# Nanobody mutations against a Flavobacterium DUF4878 domain-containing protein

Target, a DUF4878 domain-containing protein from Flavobacterium: MKKNYILILVFFILTLNSCSNSPQIKAESAVKDYLQENLNNPDSYCPISFSKVKTFSSGTNTSYSITHVYSLLNSDKDRVKMTVSFLLNTDFTLQEVELITINGDYGLM

Starting nanobody (VHH): QVQLQESGGGLVQPGGSLRLSCAASGRTSSANGMGWFRQAPGKGREFVASINWSGSRTDYTDSVKGRFTISRDNAKNTMYLQMNNLKPEDTATYYCARGPYSLFRYYADLAGHWGQGTQVTVSS

This is the structural model for those sequences.
Amino acid sequence: MKKNYILILVFFILTLNSCSNSPQIKAESAVKDYLQENLNNPDSYCPISFSKVKTFSSGTNTSYSITHVYSLLNSDKDRVKMTVSFLLNTDFTLQEVELITINGDYGLM
Amino acid sequence: QVQLQESGGGLVQPGGSLRLSCAASGRTSSANGMGWFRQAPGKGREFVASINWSGSRTDYTDSVKGRFTISRDNAKNTMYLQMNNLKPEDTATYYCARGPYSLFRYYADLAGHWGQGTQVTVSS
């Protein structure tokens, strides 16, 4: 009887994991992990939306771009809404972080 | 967990030079730049300089352009600020920070980790 439950559990785990391997899910997860590690106040992080991931290929290299909208508290305890573009390497490590807007105002570059 | 440690501060005469170092520990990412800020007594914290991961992009506040040079050595996970021709108005506590390069000039408090500071005093 225990062997049958193990087979059922392994099958259920395998079917769930196949849905989590898309470039979209990997890009969103990498961005969230980066923000958790690199924000000064990660407990204030509130995700709002992700764009559809864009895929770029040059020769054998693939890179990904995704835009994320989120909010967090600044040092004055004011909630600010960030729109940020993330560029990812082939292995979904972060390559670049580019501010687009804060509270709808374009960031300075 | 990211930790930043500044060193190289001290007392120097006007016209002198100092080199600040900021050693970072913890996980590295090519998405992270580093920057220097300073705070004089009774003033707010002011952006000084920033550098992206590769070193291909740098930014400086106007008052230090031509006198200060930011650099980094990614093998040592360390950033530097070479400060030449120091002036009394450069007197401050200098802080290093790590986070996205594009945020440092105006929005560093939204993303980043900070060191504890090193004192630079320029006086005769």

Numbering ran sequentially along each chain, without an antibody scheme. All structures were modelled, and every statement about binding was a prediction from those models, not a measurement.

The target site comprised a helix bearing Tyr34, Glu37 and Asn38, the loop after it, an extended stretch from Leu94 to Ile102, and a patch around Asn74, Val80 and Met82. The starting nanobody met the helix through CDR1 and CDR3, reached Glu96 through CDR2, and laid CDR3 across the stretch and the patch.

## 1. Asn32Ser

Relative to the running best, the starting design, Asn32Ser was predicted to disfavor complex formation. The CDR1 asparagine had rested against target Tyr34 and hydrogen-bonded to it and to Asn38. The variant could not be placed reliably, perhaps because serine was too short to bridge those helix residues.

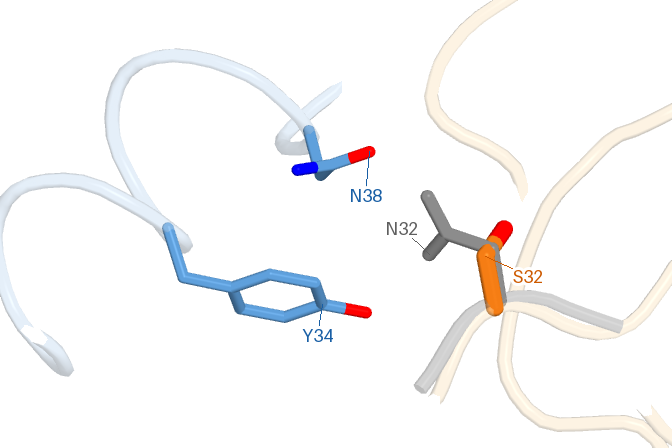
Asn32Ser overlaid on the earlier pose near target Tyr34 and Asn38, with the old side chain gray, the new one orange and target residues blue. In every panel, a dashed line is a polar contact in that particular model; the description keeps to bonds found in a majority of the models.

## 2. Ser102Tyr

The Ser102Tyr variant was a far better predicted binder than the running best. The CDR3 serine had hydrogen-bonded to the backbone of target Val97 and Leu99. Tyrosine instead lay against Val84, Val97 and Leu99 and hydrogen-bonded to Tyr70, probably profiting from covering nonpolar target surface while keeping its hydroxyl paired. It was carried forward.

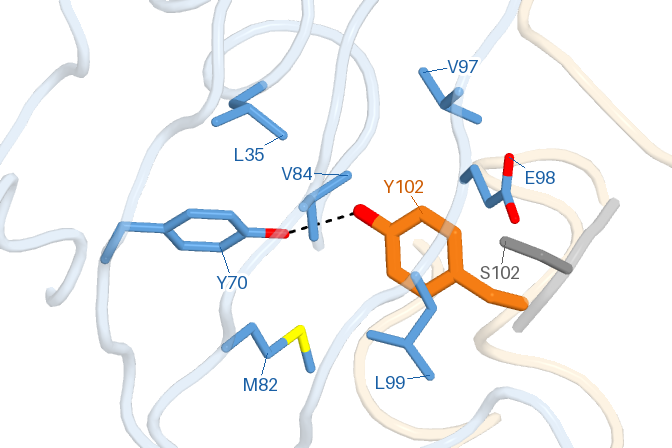
Ser102Tyr with target Tyr70, Val84, Val97 and Leu99.

## 3. Arg27Lys + Asn32His + Leu110Arg

Our calculations indicated that Arg27Lys + Asn32His + Leu110Arg strongly disfavored complex formation. No dependable binding mode emerged. Previously, binder Arg27 had formed a salt bridge with target Glu37, Asn32 had engaged the helix, and CDR3 Leu110 had nestled against target Leu72, Asn74 and Val80. A charge in that largely nonpolar patch was a plausible liability, but the mutations were not separated.

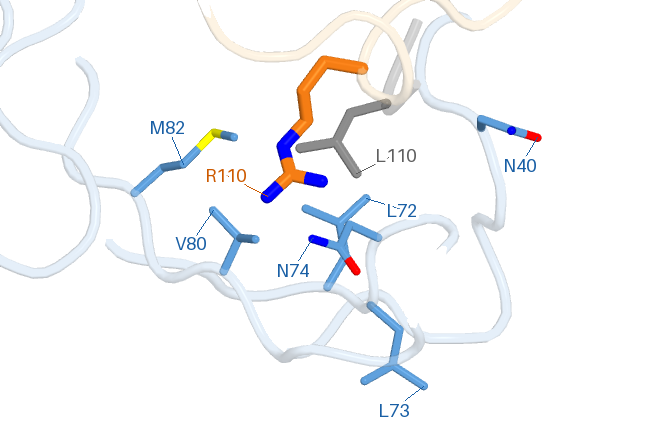
Leu110Arg overlaid on the earlier pose near target Leu72, Asn74, Val80 and Met82.

## 4. Ala111Ile

Ala111Ile was annotated as affinity-enhancing in the prediction. Both side chains at this CDR3 position only grazed target Asn38 and Asn40, while binder Pro100 and Leu110 lost contact with target Leu39 and Val80, respectively. The contacts did not explain the gain. Ile111 joined Tyr102 in the running best.

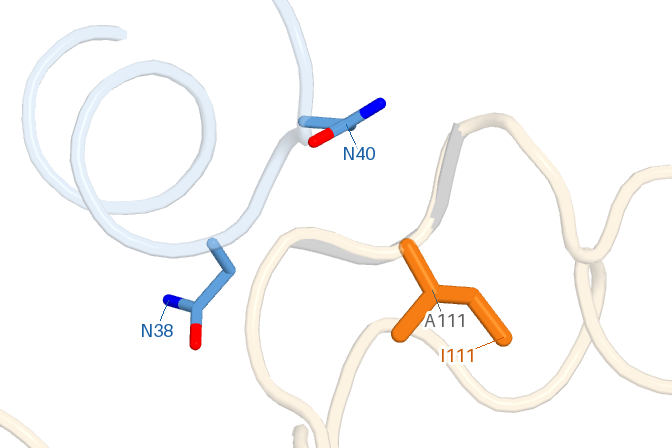
Ala111Ile beside target Asn38 and Asn40.

## 5. Trp53Gly + Tyr102Gly + Gly112Tyr

The predicted affinity class for Trp53Gly + Tyr102Gly + Gly112Tyr was improved, and all were carried forward. The pose shifted. In CDR2, Trp53 had made no lasting contact, whereas Gly53 hydrogen-bonded through its backbone to target Glu96. Binder Gly102 gave up the tyrosine's contacts and only brushed the target.

Binder Tyr112 exchanged glycine's backbone bond to target Asn38 for a hydrogen bond to Tyr34 and packing against Tyr34, Asn38 and Leu39. Binder Ala31 also gained backbone pairing with target Val97. A ring against the helix and a closer fit along the strand may have outweighed the losses, though no single mutation could be credited.

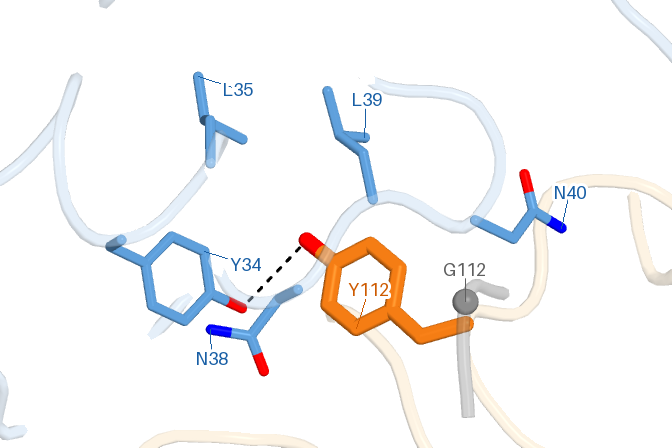
Gly112Tyr with target Tyr34, Asn38 and Leu39.

## 6. Tyr101Phe

Relative to the running best, Tyr101Phe was predicted to strongly disfavor complex formation. CDR3 Tyr101 had paired backbone to backbone with target Val97 and Leu99 and leaned on Glu98. In a shifted pose, phenylalanine lay against target Met82, Val84 and Leu99, and the pairing was gone. Losing the hydroxyl may have drawn the ring toward nonpolar surface, pulling the loop out of register.

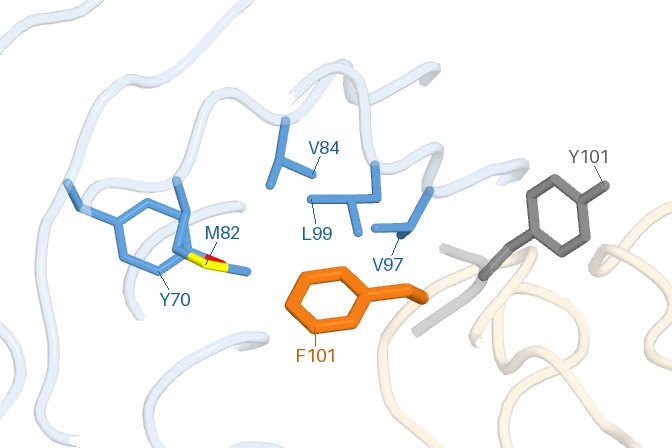
Tyr101Phe near target Met82, Val84 and Leu99, with the old binder overlaid on the new pose.

## 7. Gly102Thr

The Gly102Thr variant was a far worse predicted binder than the running best. Glycine had scarcely met the target, while threonine touched target Leu99 and hydrogen-bonded to its backbone. However, binder Ala31 and Tyr101 both lost their backbone bonds to target Val97. A branched side chain here apparently disturbed the neighboring strand pairing.

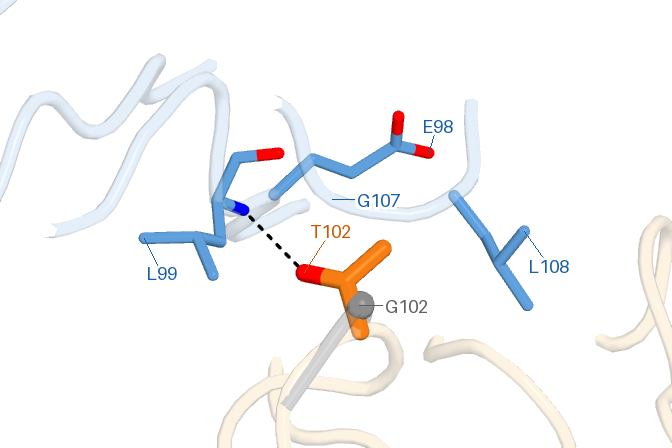
Gly102Thr with target Glu98, Leu99, Gly107 and Leu108.

## 8. Gly102Phe

Our calculations indicated that Gly102Phe disfavored complex formation. The ring reached target Val84, Val97 and Leu99, as Tyr102 once had, but lacked the hydroxyl for Tyr70. The pose moved, and binder Asn52 and Gly53 lost their hold on target Glu96. An aromatic residue here seemed to suit the earlier pose but to compete with the one adopted in trial 5.

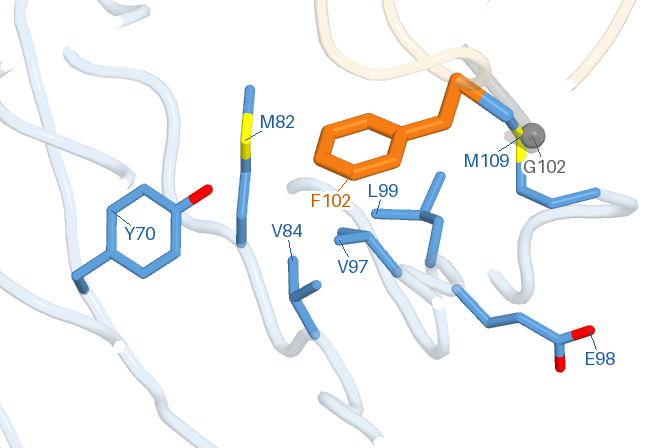
Gly102Phe with target Tyr70, Val84, Val97 and Leu99.

## 9. Asn32Asp + Ser54Tyr + Leu103Asp

Asn32Asp + Ser54Tyr + Leu103Asp was annotated as strongly affinity-reducing in the prediction. The model did not settle on a trustworthy complex. Before, binder Asn32 had engaged target Tyr34, the Ser54 backbone had bonded to target Glu96, and Leu103 had touched target Leu99. New negative charges near an acidic strand could have been costly, but this trial could not apportion the loss.

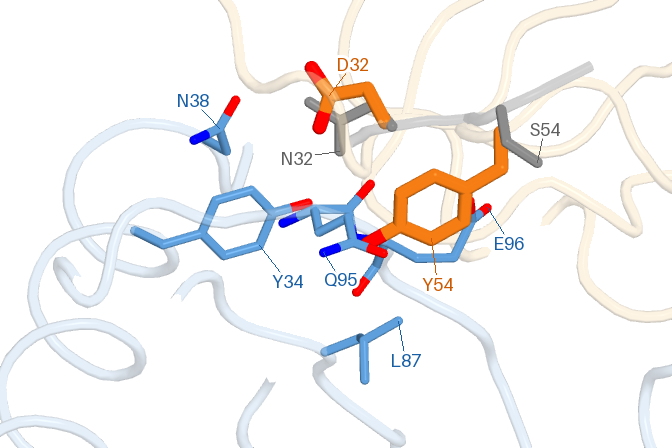
Asn32Asp and Ser54Tyr overlaid on the earlier pose near target Tyr34, Asn38, Gln95 and Glu96.

## 10. Asp59Glu

The predicted affinity class for Asp59Glu was essentially unaltered. The CDR2 aspartate had touched target Met109, and the longer glutamate found no stable partner. That peripheral contact appeared to matter little, and Asp59 stayed.

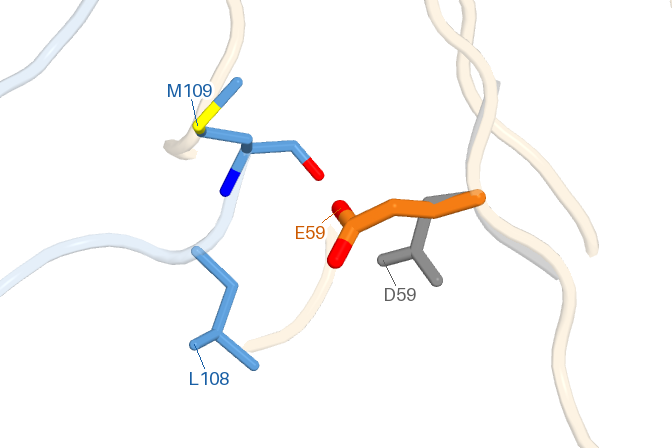
Asp59Glu near target Leu108 and Met109.

## 11. Arg27Asn

Relative to the running best, Arg27Asn was predicted to leave complex formation about unaffected. The CDR1 salt bridge to target Glu37 dwindled to a glancing contact. Exposed ion pairs often contribute little because water competes for both charges, which may have applied here. Arg27 was retained.

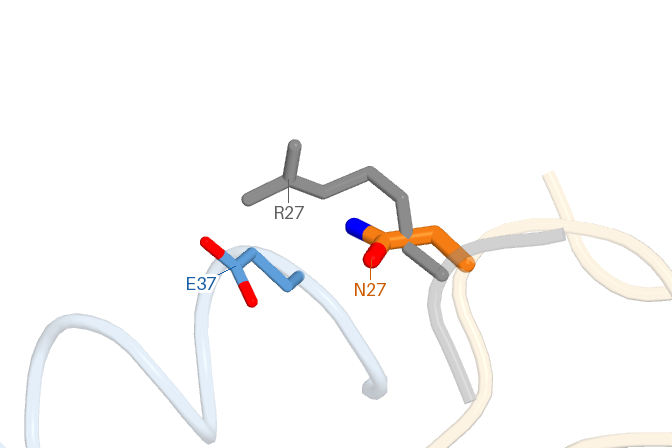
Arg27Asn beside target Glu37.

## 12. Tyr101Phe + Gly102Val + Tyr107Phe

The Tyr101Phe + Gly102Val + Tyr107Phe variant was a far worse predicted binder than the running best. Its placement was too uncertain to read contacts. Tyr101Phe had already been costly alone, and valine resembled the branched threonine of trial 7, so disrupted strand pairing was a reasonable inference. The effect at binder Tyr107, previously against target Leu99 and Ile102, remained unknown.

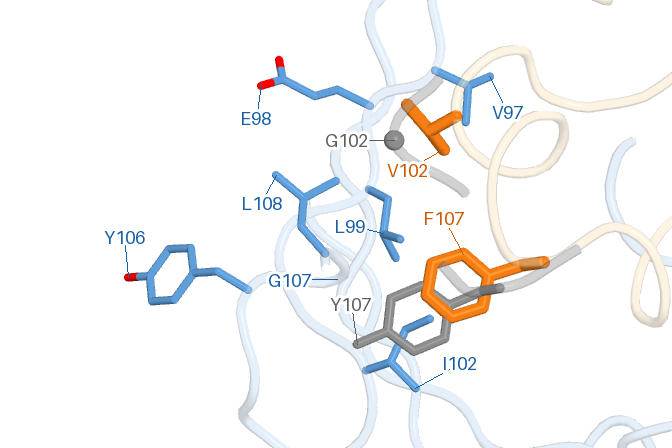
Tyr107Phe and Gly102Val near target Val97, Leu99, Ile102 and Leu108.

## 13. Leu103Asp

Our calculations indicated that Leu103Asp strongly disfavored complex formation. The CDR3 leucine had rested on target Leu99, and with aspartate no credible pose remained. Placing a carboxylate against nonpolar surface probably cost hydration without supplying a partner. This mutation alone could have accounted for trial 9.

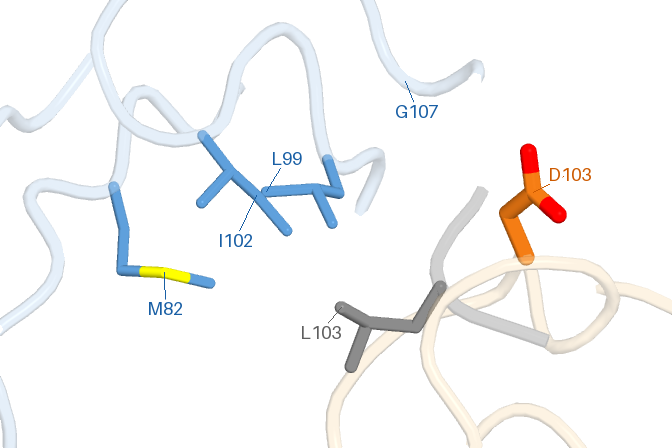
Leu103Asp near target Met82, Leu99 and Ile102.

## 14. Asp59Leu + Tyr101Trp + Gly102Leu

Asp59Leu + Tyr101Trp + Gly102Leu was annotated as strongly affinity-reducing in the prediction. Binder Leu59 lost contact with target Met109, and Leu102 gained packing against target Leu99 and Leu108. Binder Trp101 only skimmed target Val97, without tyrosine's backbone pairing. Added nonpolar contact again seemed a poor trade for that pairing, although no mutation was isolated.

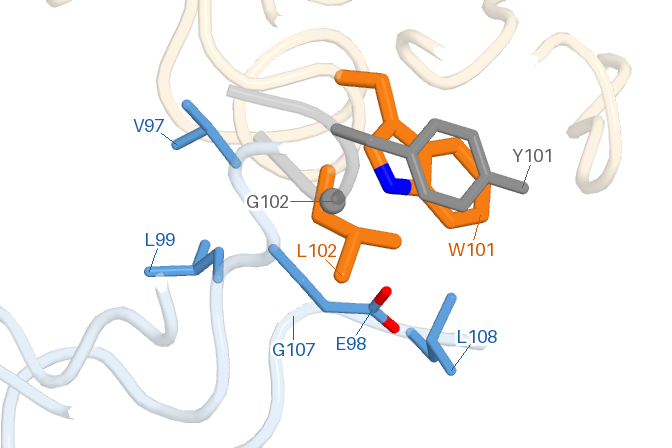
Tyr101Trp and Gly102Leu with target Val97, Leu99 and Leu108.

## 15. Ser29Asn

The predicted affinity class for Ser29Asn was essentially unaltered. The CDR1 serine had grazed target Leu94, and asparagine grazed Leu94 and Tyr34. Binder Asn52 gained a hydrogen bond to target Glu96 without evident benefit. This edge position appeared to accept either small polar residue, and Ser29 stayed.

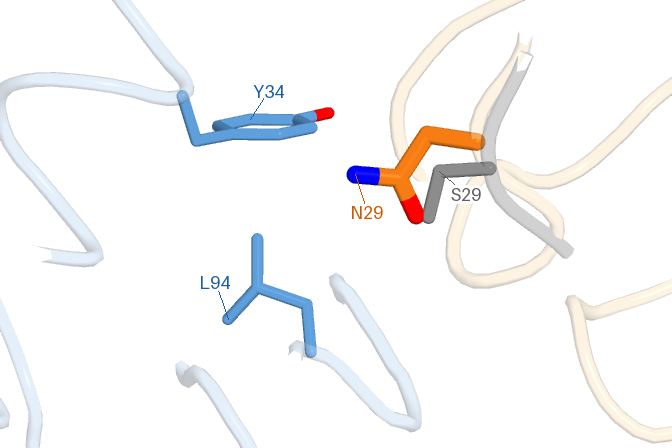
Ser29Asn near target Tyr34 and Leu94.

## 16. Ala31Arg + Arg98Ser + Ile111Ala

Relative to the running best, Ala31Arg + Arg98Ser + Ile111Ala was predicted to favor complex formation, and all were carried forward. CDR1 Arg31 kept alanine's contacts with target Leu94 and Gln95 and bonded to the Gln95 backbone, but gave up the Glu96 contact and Val97 pairing. In CDR3, Ser98 lost arginine's hydrogen bond to target Asn38, and Ala111 lost a backbone bond to target Asn40.

Meanwhile, binder Thr28 and Asn32 gained hydrogen bonds to target Asn38, and Ser54 gained one to target Glu96. Removing Arg98 may have freed Asn38 for CDR1, but the gain could be assigned only to the combination.

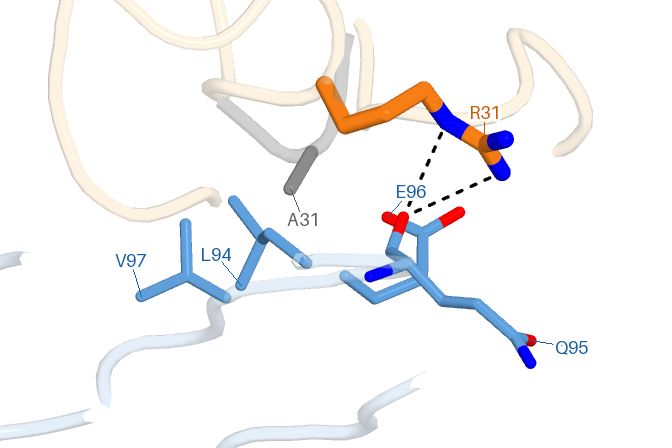
Ala31Arg with target Leu94, Gln95, Glu96 and Val97.

## 17. Thr28Asn + Leu110Gln + Tyr112Asn

The Thr28Asn + Leu110Gln + Tyr112Asn variant was a worse predicted binder than the running best. Binder Asn28 still bonded to target Asn38, now through its backbone. Gln110 left the target's Asn74, Val80 and Met82 patch for Ile102, and binder Asn112 kept only target Leu39, losing Tyr34 and Asn38. Reduced nonpolar and aromatic packing was a likely cause, with the individual shares unresolved.

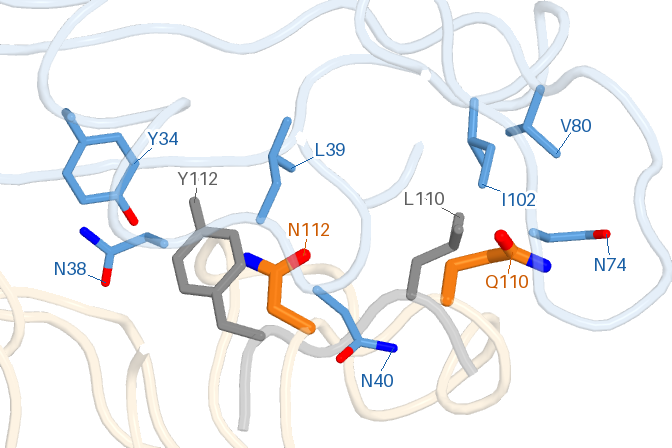
Tyr112Asn and Leu110Gln near target Tyr34, Asn38, Leu39, Asn74, Val80 and Ile102.

## 18. Gly33Asn

Our calculations indicated that Gly33Asn strongly disfavored complex formation. The CDR1 glycine had made only slight contact with target Val97, whereas asparagine hydrogen-bonded to its backbone. The contacts did not account for the loss, though crowding or loop strain was possible.

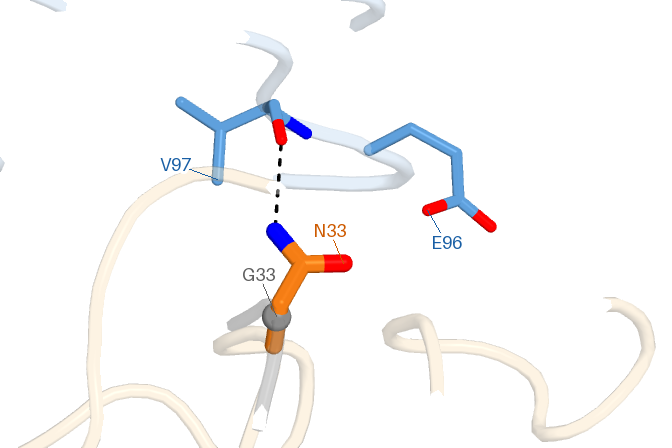
Gly33Asn beside target Glu96 and Val97.

## 19. Asp109Asn

Asp109Asn was annotated as roughly affinity-neutral in the prediction. The CDR3 aspartate's hydrogen bond to target Ser75 disappeared, while binder Ser29 gained contacts with target Tyr34 and Asn38. The lost bond was probably minor or compensated, and Asp109 was retained.

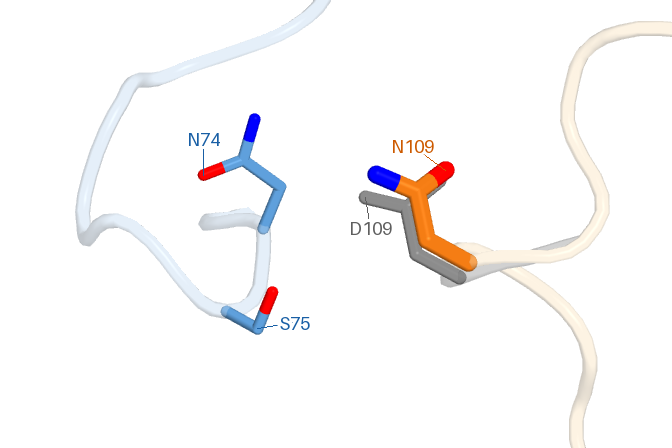
Asp109Asn near target Asn74 and Ser75.

## Final design

The overall best design came from trial 16: QVQLQESGGGLVQPGGSLRLSCAASGRTSSRNGMGWFRQAPGKGREFVASINGSGSRTDYTDSVKGRFTISRDNAKNTMYLQMNNLKPEDTATYYCASGPYGLFRYYADLAYHWGQGTQVTVSS

It differed from the start by Ala31Arg + Trp53Gly + Arg98Ser + Ser102Gly + Gly112Tyr. Its interface was modelled with confidence, and it was predicted to bind far better than the starting nanobody.

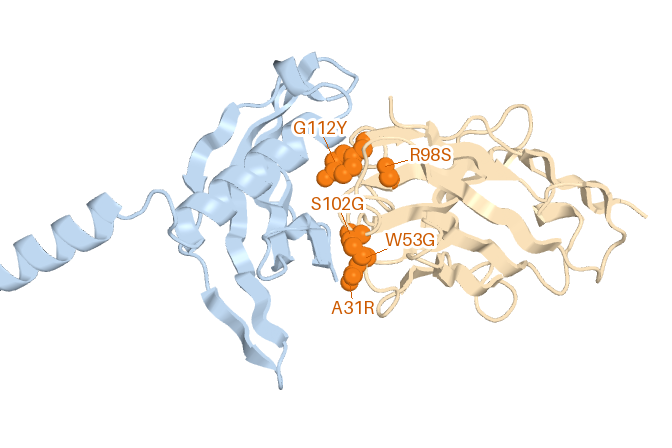
The final complex, with the target pale blue, the binder pale orange and side chains differing from the start as orange spheres.

## What the predictions favored

Along the target's Val97 to Leu99 strand, the predictions favored backbone pairing with binder Tyr101, flanked by Pro100 and a nonpolar Leu103. Binder position 102 depended on context: tyrosine beat serine in the early pose, but glycine beat threonine and phenylalanine in the later one. Glycine was also preferred over asparagine at binder position 33.

At the target helix, the favored design offered Tyr34 and Asn38 the amide of Asn32, the hydroxyl of Thr28 and the ring of Tyr112. Its CDR2 residues Asn52, Gly53 and Ser54 supplied hydrogen bonds to target Glu96, and its Leu110 covered the patch around target Val80 and Met82. Support for several of these came only from contacts or combined mutations.

Binder positions 27, 29, 59 and 109 tolerated the polar replacements tested singly. The predictions argued against shortening Asn32, replacing Tyr101, putting negative charge at binder position 103, and adding bulk that displaced the backbone hydrogen bonds along the target strand.